# Mutating a nanobody against a DjlA domain

The target was the co-chaperone DjlA N-terminal domain-containing protein.

Target sequence: MAFALLDQIRSIFDGDPGVRKVADDPVLSAELLMLFRMILADGTVSESEMIAFRRICKDAFGIPETSIDAVIEYLNEFGYETNGSQAIALFRDLDVGRRKQLAQHMAEIAKADSQLAETEVRLLRRTLDLLDISPVDVVKPEE

Starting nanobody, numbered sequentially along the chain: DVQLQASGGGSVQAGGSLRLSCVASQNLDSFYSLGWYRQVPGSQRERVALILRDYKLYAGSVEGRFTISRDNAKNSIYLQMNNLKPEDSAVYYCRARGRESYWGQGTQVTVSS

This is the structural model for those sequences.
Amino acid sequence: MAFALLDQIRSIFDGDPGVRKVADDPVLSAELLMLFRMILADGTVSESEMIAFRRICKDAFGIPETSIDAVIEYLNEFGYETNGSQAIALFRDLDVGRRKQLAQHMAEIAKADSQLAETEVRLLRRTLDLLDISPVDVVKPEE
Amino acid sequence: DVQLQASGGGSVQAGGSLRLSCVASQNLDSFYSLGWYRQVPGSQRERVALILRDYKLYAGSVEGRFTISRDNAKNSIYLQMNNLKPEDSAVYYCRARGRESYWGQGTQVTVSS
């Protein structure tokens, strides 16, 4: 289901290597969609949250800086096709390390402007519950 | 039901400026994504500029020349287009995206050399 949509979208954005990397990886697509939706949740979105998102794309997922705007446009155009429940379902079957990684990225974005929006905290808590991740694993990353 | 009314297009010579406007029938804060797109006949519609809440993105071909903005009191989205080039000629569409995606009717921009 999500795979078929990603193949269709890939043909539209065929020229950008970062978009292709995301579109070819359903788990990566789902992770980026969840982070993107968190940034766009009701309330004020700070520039620092987008800076954190761009850093995660580059540093954690190896998406070239020159591709990140195209990836954001891709998520804005086609993220509607994959709802949050479908994204969570993809993560539920992954190992705990991958599920913890998502939660840590969500927390990083929520903390980016030194204020925790209530909507973002609520979304993070729901995600932890659905993915069976302890809040301790998110608040205290390994030393 | 959301309605978007686009205006401000017209004919200008290369190097000129135009300001596009788009009035929404409801408060802009109900949308997470606001933007301007353009389309030349026979081609796909392409992003020109986008506002994701407070964060702005531009197509590379217009960066430095175009500015997207919003005025919440007037429920309006704007595109200031400076230093226009013939390749900027297109129908320009505004878009507002929340739970659903809404498009304006388009406004023609024609830039002559």

All structures and binding effects described here were computed, and none was measured.

## Tyrosine 55 to tryptophan and arginine 95 to lysine

Computationally, the nanobody carrying these mutations bound less favorably than its parent sequence, the starting design. Tyr55 in CDR2 had touched target Met50 and hydrogen-bonded to target Arg54, while Arg95 in CDR3 had formed a salt bridge with target Glu77. The variant could not be placed reliably on the target. Either the bulkier ring or the shorter cation may have been responsible.

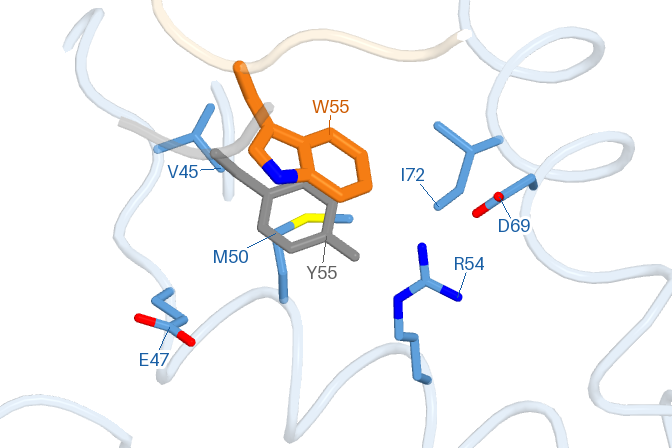
Tyrosine 55 to tryptophan near target Met50 and Arg54, with the old side chain gray, the new one orange and target residues blue. Only one of the repeated predictions is pictured each time, with dashes for its possible hydrogen bonds; the text counts only contacts that most of the models share.

## Arginine 53 to methionine

For this CDR2 mutation, the predicted verdict was weaker binding. Arg53 had lain against target Leu40 and Val45 and hydrogen-bonded to the Leu40 backbone. Methionine, which gave no dependable binding model, keeps a long chain but loses the polar tip, suggesting that greasy contact alone was insufficient.

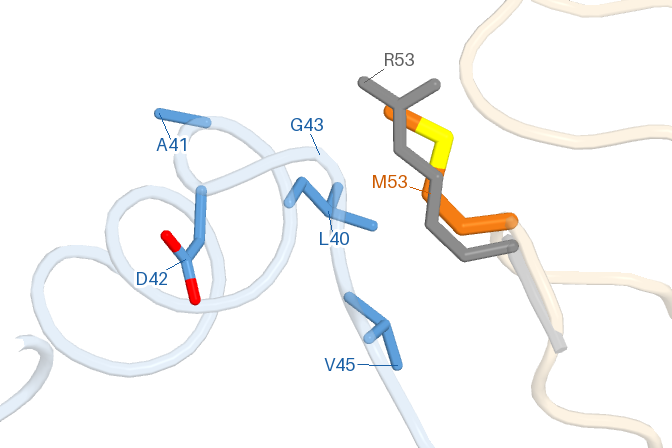
Arginine 53 to methionine beside target Leu40, Gly43 and Val45.

## Serine 33 to proline and leucine 52 to isoleucine

With these mutations, the nanobody's modelled hold tightened. Pro33 in CDR1 gave up serine's hydrogen bond to target Asn76, while Ile52 in CDR2 kept leucine's contact with target Phe36. The backbone of binder Tyr32 gained hydrogen bonds to target Asn76 and Tyr80. Proline may have stiffened the loop in a useful shape, although its contribution was not isolated. This variant became the parent sequence.

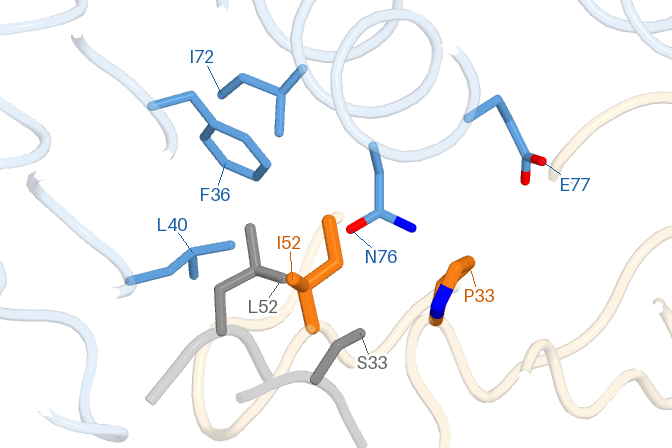
Serine 33 to proline and leucine 52 to isoleucine near target Phe36, Asn76 and Glu77.

## Arginine 97 to lysine

This CDR3 mutation hurt predicted binding severely. Arg97 had formed a salt bridge with target Glu77, rested against target Tyr80 and hydrogen-bonded to it through the binder backbone. Lysine merely touched Glu77, and binder Tyr32 lost hold of target Asn76. Positive charge apparently could not substitute for arginine's reach and flat guanidinium group.

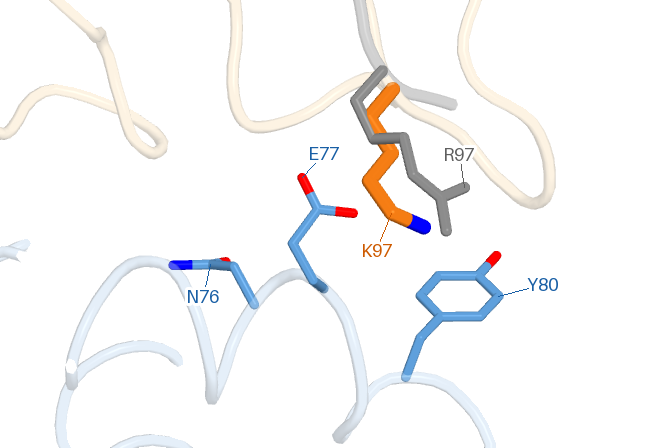
Arginine 97 to lysine beside target Glu77 and Tyr80.

## Tyrosine 32 to asparagine and arginine 95 to lysine

These mutations seemed to leave computed affinity lower. Lys95 preserved the salt bridge with target Glu77. Asn32 kept the backbone hydrogen bond to target Tyr80 but lost tyrosine's contacts with target Asn76, and binder Arg53 lost its bond to the target Leu40 backbone. Loosening around CDR1 was a plausible cause, but lysine could not be cleared.

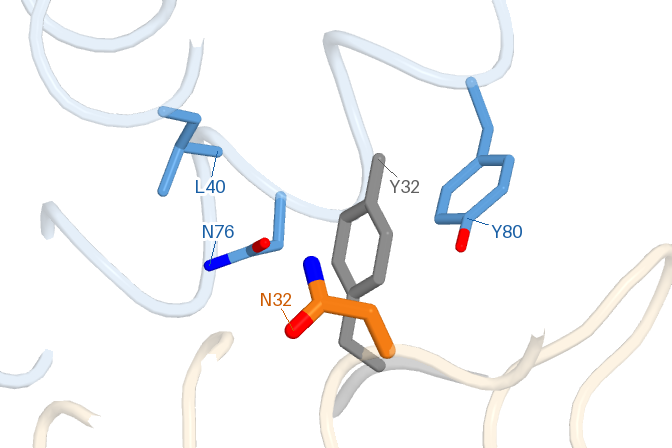
Tyrosine 32 to asparagine near target Leu40, Asn76 and Tyr80.

## Leucine 57 to isoleucine

In the calculations, the nanobody with this CDR2 mutation bound more favorably than the parent sequence, and replaced it. Both side chains lay against target Asp69 and Ile72, and binder Arg53 lost its hydrogen bond to the target Leu40 backbone, so the contacts did not explain the gain. Isoleucine's branching near the backbone may have steadied the local conformation.

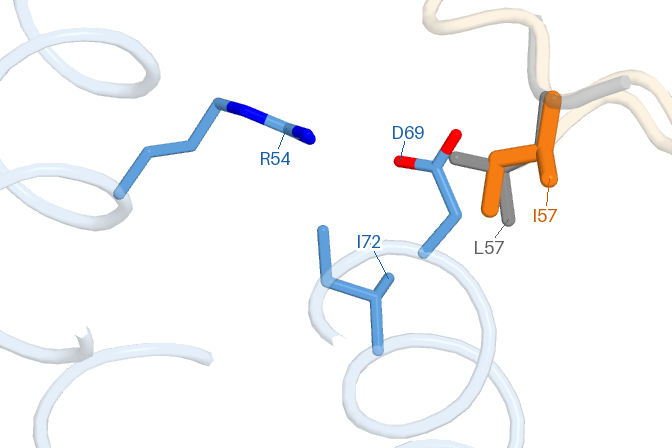
Leucine 57 to isoleucine beside target Asp69 and Ile72.

## Arginine 53 to lysine and tyrosine 58 to histidine

The predicted verdict on this CDR2 pair was little change. Lys53 retained contact with target Gly43 and Val45 and added Leu40, while His58, like tyrosine, only grazed target Asp69. New framework contacts with target Gln8, Ile9 and Ser11 brought no clear advantage, and the parent sequence stayed.

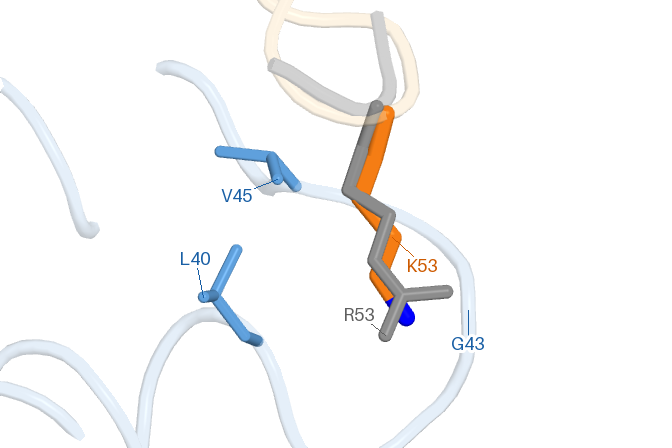
Arginine 53 to lysine beside target Leu40, Gly43 and Val45.

## Proline 33 to arginine and aspartate 54 to asparagine

With these mutations, the modelled grip loosened sharply, and no reliable complex emerged. Pro33 had rested on target Asn76. Asp54 in CDR2 had touched target Thr44 and hydrogen-bonded to the target Val45 backbone. Asparagine can also make such bonds, so exchanging compact, rigid proline for long, flexible arginine was the likelier cause.

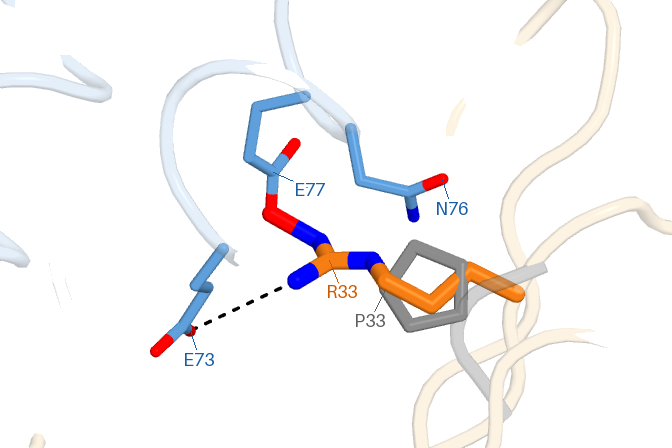
Proline 33 to arginine near target Glu73, Asn76 and Glu77.

## Arginine 53 to histidine

This mutation was roughly neutral for predicted binding and was not kept. Histidine touched target Leu40 and Gly43, whereas arginine had touched Gly43 and Val45. Together with the lysine and methionine variants, this suggested that the position accepted several shapes but preferred a polar group beside the target's loop.

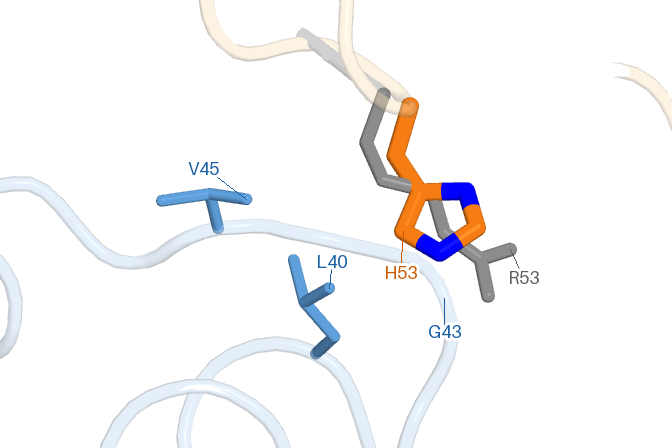
Arginine 53 to histidine beside target Leu40, Gly43 and Val45.

## Aspartate 54 to asparagine and isoleucine 57 to tyrosine

These mutations appeared to leave predicted affinity far lower. Asp54 had held target Thr44 and Val45, and Ile57 had sat against target Asp69 and Ile72, but the variant's position was uncertain. A large ring may have crowded the target helix, although asparagine had now featured in both this loss and an earlier one.

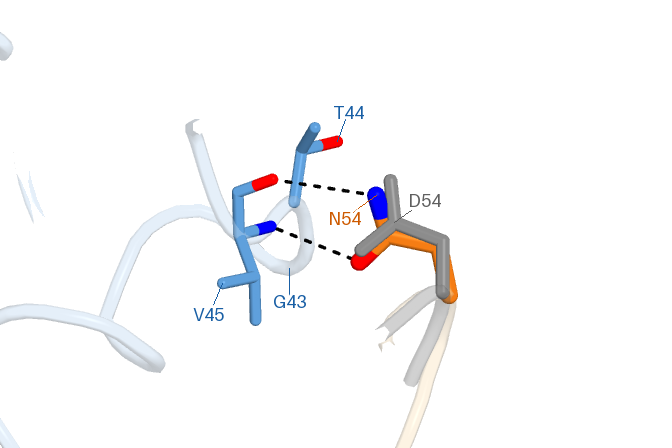
Aspartate 54 to asparagine beside target Gly43, Thr44 and Val45.

## Tyrosine 55 to phenylalanine

Computationally, the nanobody carrying this mutation bound far less favorably than the parent sequence, with no trustworthy pose. Tyr55 had nestled against target Val45 and Met50 while hydrogen-bonding to target Arg54. Phenylalanine lacks only the hydroxyl, which pointed to that group as an anchor.

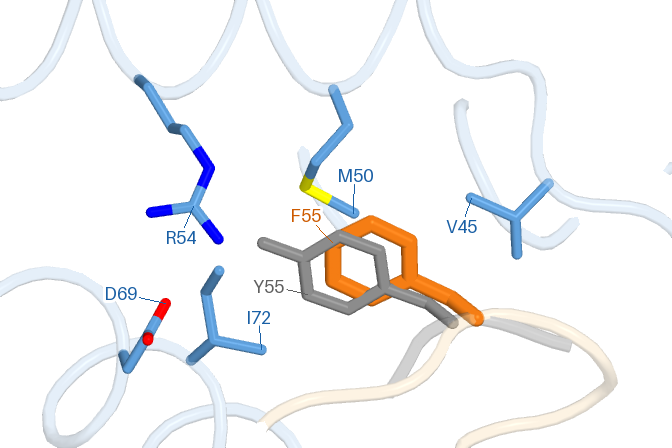
Tyrosine 55 to phenylalanine among target Val45, Met50, Arg54, Asp69 and Ile72.

## Tyrosine 32 to leucine and isoleucine 52 to phenylalanine

For this pair, the computed verdict was poorer binding. Leu32 kept the backbone hydrogen bonds to target Asn76 and Tyr80 but shifted its packing from Asn76 to Leu40. Phe52 reached beyond target Phe36 to Ile72 and Asn76, and binder Arg97 gained a salt bridge with target Glu81. These richer contacts did not account for the decline.

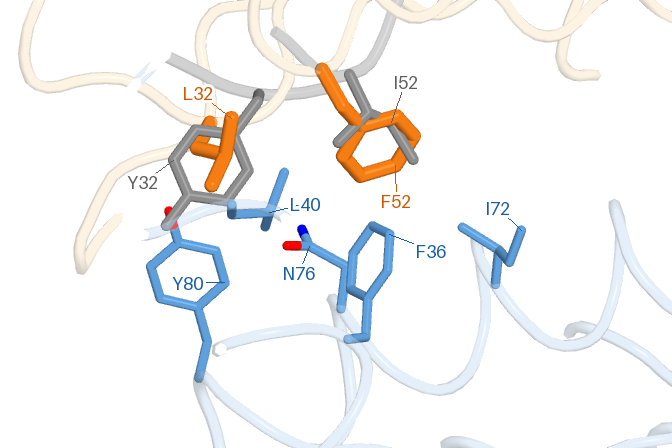
Tyrosine 32 to leucine and isoleucine 52 to phenylalanine near target Phe36, Leu40, Ile72 and Asn76.

## Tyrosine 55 to aspartate

With this mutation, the predicted hold weakened greatly, and the nanobody could not be positioned with confidence. Aspartate might in principle have paired with target Arg54, but it is short and lacks the ring that had met target Val45 and Met50. The site appeared to need both ring and hydroxyl.

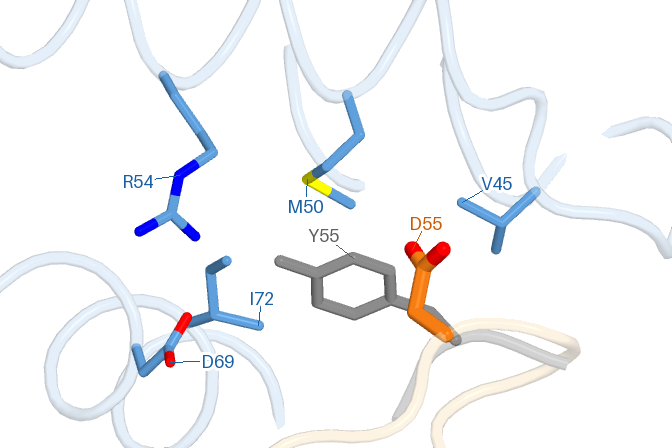
Tyrosine 55 to aspartate, laid onto the earlier design's pose, near target Val45, Met50 and Arg54.

## Aspartate 54 to asparagine and serine 101 to glutamate

These mutations helped predicted binding and were carried forward. Asn54 kept the hydrogen bond to the target Val45 backbone and leaned on Val45 instead of Thr44. In CDR3, where serine had made no lasting contact, Glu101 touched target Leu5 and hydrogen-bonded to the target Leu6 backbone. Binder framework residues Tyr37 and Gln44 also engaged target Ile9 and Ser11, respectively. The longer glutamate may have helped secure the target's N-terminal segment. Asparagine was evidently tolerated here, which cast suspicion on its earlier partners.

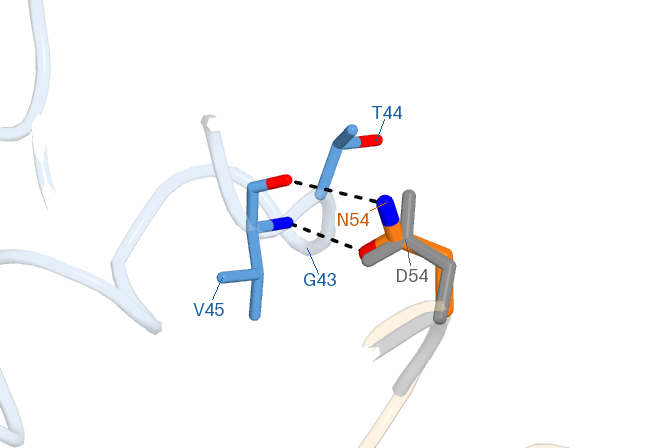
Aspartate 54 to asparagine near target Gly43, Thr44 and Val45.

## Tyrosine 32 to glutamine and leucine 50 to asparagine

These mutations seemed to leave modelled affinity higher, and the variant became the parent sequence. Gln32 shed tyrosine's packing but retained the backbone hydrogen bonds to target Asn76 and Tyr80. In CDR2, Asn50 hydrogen-bonded to target Glu73, which leucine had only touched; an amide is a natural partner for a carboxylate. Binder Tyr37 lost its own bond to Glu73, while binder Tyr55 gained a hydrogen bond to target Asp69 and contact with Ile72. The credit could not be divided between the mutations.

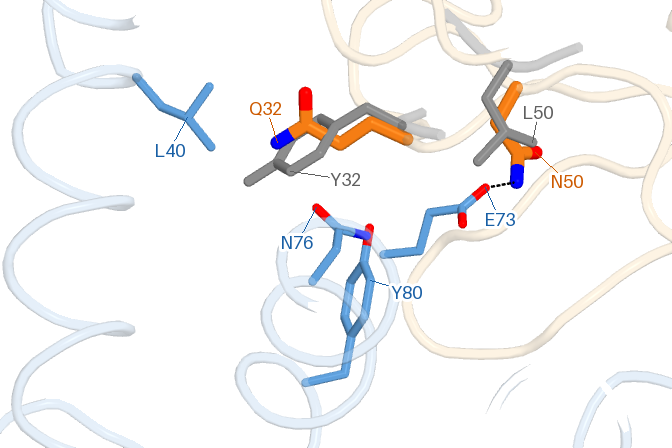
Tyrosine 32 to glutamine and leucine 50 to asparagine near target Glu73, Asn76 and Tyr80.

## Arginine 97 to aspartate

The nanobody carrying this mutation was computed to bind much less favorably than the parent sequence, without a dependable pose. Arginine had bridged to target Glu77 and lain against target Tyr80. Aspartate offered less reach and a negative charge that Glu77 probably repelled. Like lysine, it lacked the guanidinium group.

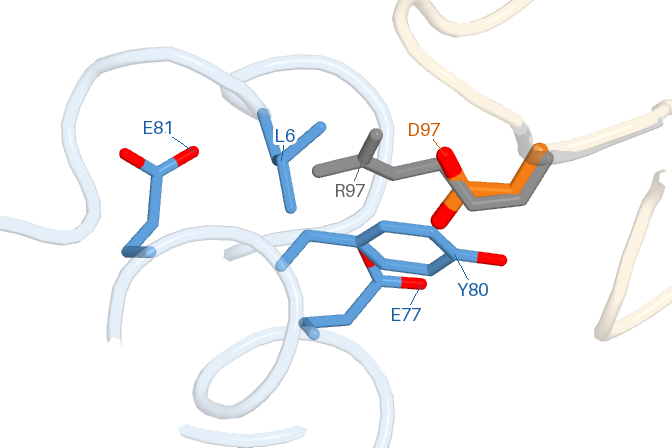
Arginine 97 to aspartate, laid onto the earlier design's pose, near target Glu77, Tyr80 and Glu81.

## Asparagine 50 to leucine and isoleucine 57 to leucine

The predicted verdict on these reversions was weaker binding. Leu50 touched target Glu73 without hydrogen-bonding to it, and Leu57 kept contact with target Asp69 but traded Glu73 for Ile72. The bonds from binder Gln32 to target Asn76 and from binder Tyr55 to target Asp69 disappeared. Binder Tyr37 regained its bond to Glu73, apparently too little to compensate.

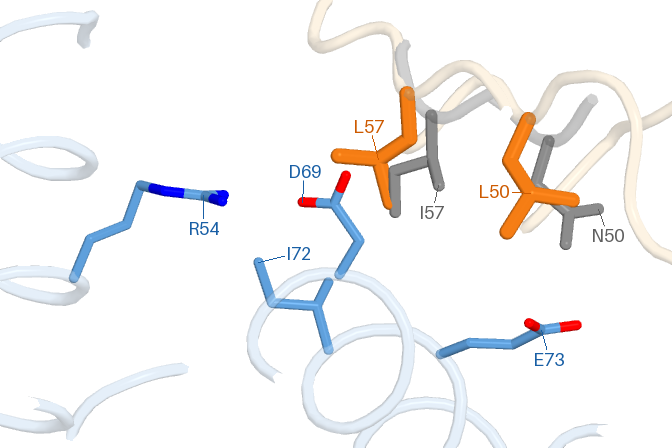
Asparagine 50 to leucine and isoleucine 57 to leucine near target Asp69, Ile72 and Glu73.

## Isoleucine 57 to leucine and arginine 99 to glutamate

With these mutations, the modelled hold slackened. Leu57 met target Asp69 and Glu73 as isoleucine had, and Glu99 in CDR3, like arginine, only brushed target Tyr80. Elsewhere, binder Gln32 lost its bond to target Asn76, and the framework lost contact with target Ile12. The result agreed with the earlier preference for isoleucine, although added negative charge near an acidic surface may have contributed.

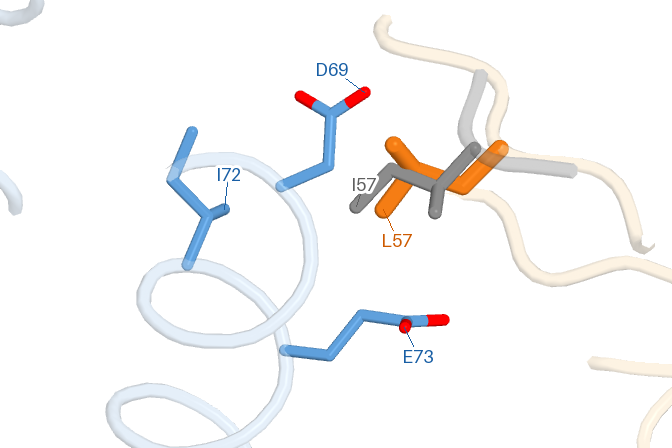
Isoleucine 57 to leucine beside target Asp69, Ile72 and Glu73.

## The resulting design and the target's preferences

The best design carried Gln32, Pro33, Asn50, Ile52, Asn54, Ile57 and Glu101. It was predicted to bind far better than the starting nanobody, with a confidently modelled interface.

Final sequence: DVQLQASGGGSVQAGGSLRLSCVASQNLDSFQPLGWYRQVPGSQRERVANIIRNYKIYAGSVEGRFTISRDNAKNSIYLQMNNLKPEDSAVYYCRARGREEYWGQGTQVTVSS

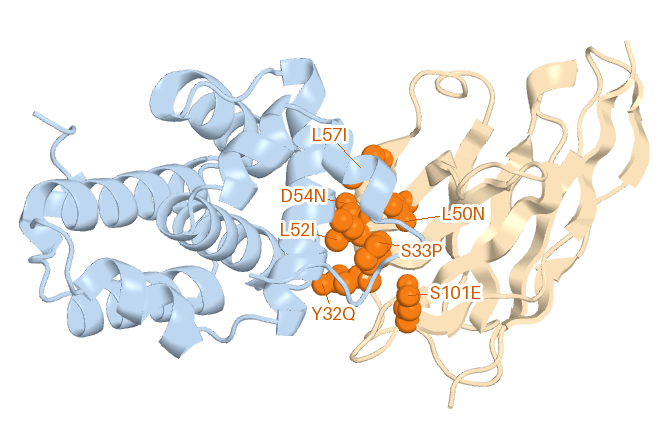
The final complex, with the target pale blue, the binder pale orange and side chains that differ from the start shown as orange spheres.

The predictions most clearly favored binder Tyr55, with its ring against target Val45, Met50 and Ile72 and its hydroxyl available to Arg54 and Asp69, and binder Arg97, which engaged target Glu77 and Tyr80. The acidic helix was also met by binder Arg47 and Asn50 at Glu73 and binder Arg95 at Glu77. Isoleucine was preferred over leucine at binder position 57, and position 53 suited a polar, basic side chain.

Other favored features emerged only in combination. On the binder, these were Gln32 and Pro33, with the position 32 backbone bonded to target Asn76 and Tyr80; Ile52 against target Phe36; Asn54 at the target Val45 backbone; and Glu101, which joined the framework in covering the target's N-terminal segment.

The predictions argued against replacing binder Tyr55 or Arg97, even conservatively, and against methionine at position 53. Less certainly, since these mutations never came alone, they disfavored arginine at 33, aromatic rings at 52 or 57, and lysine at 95.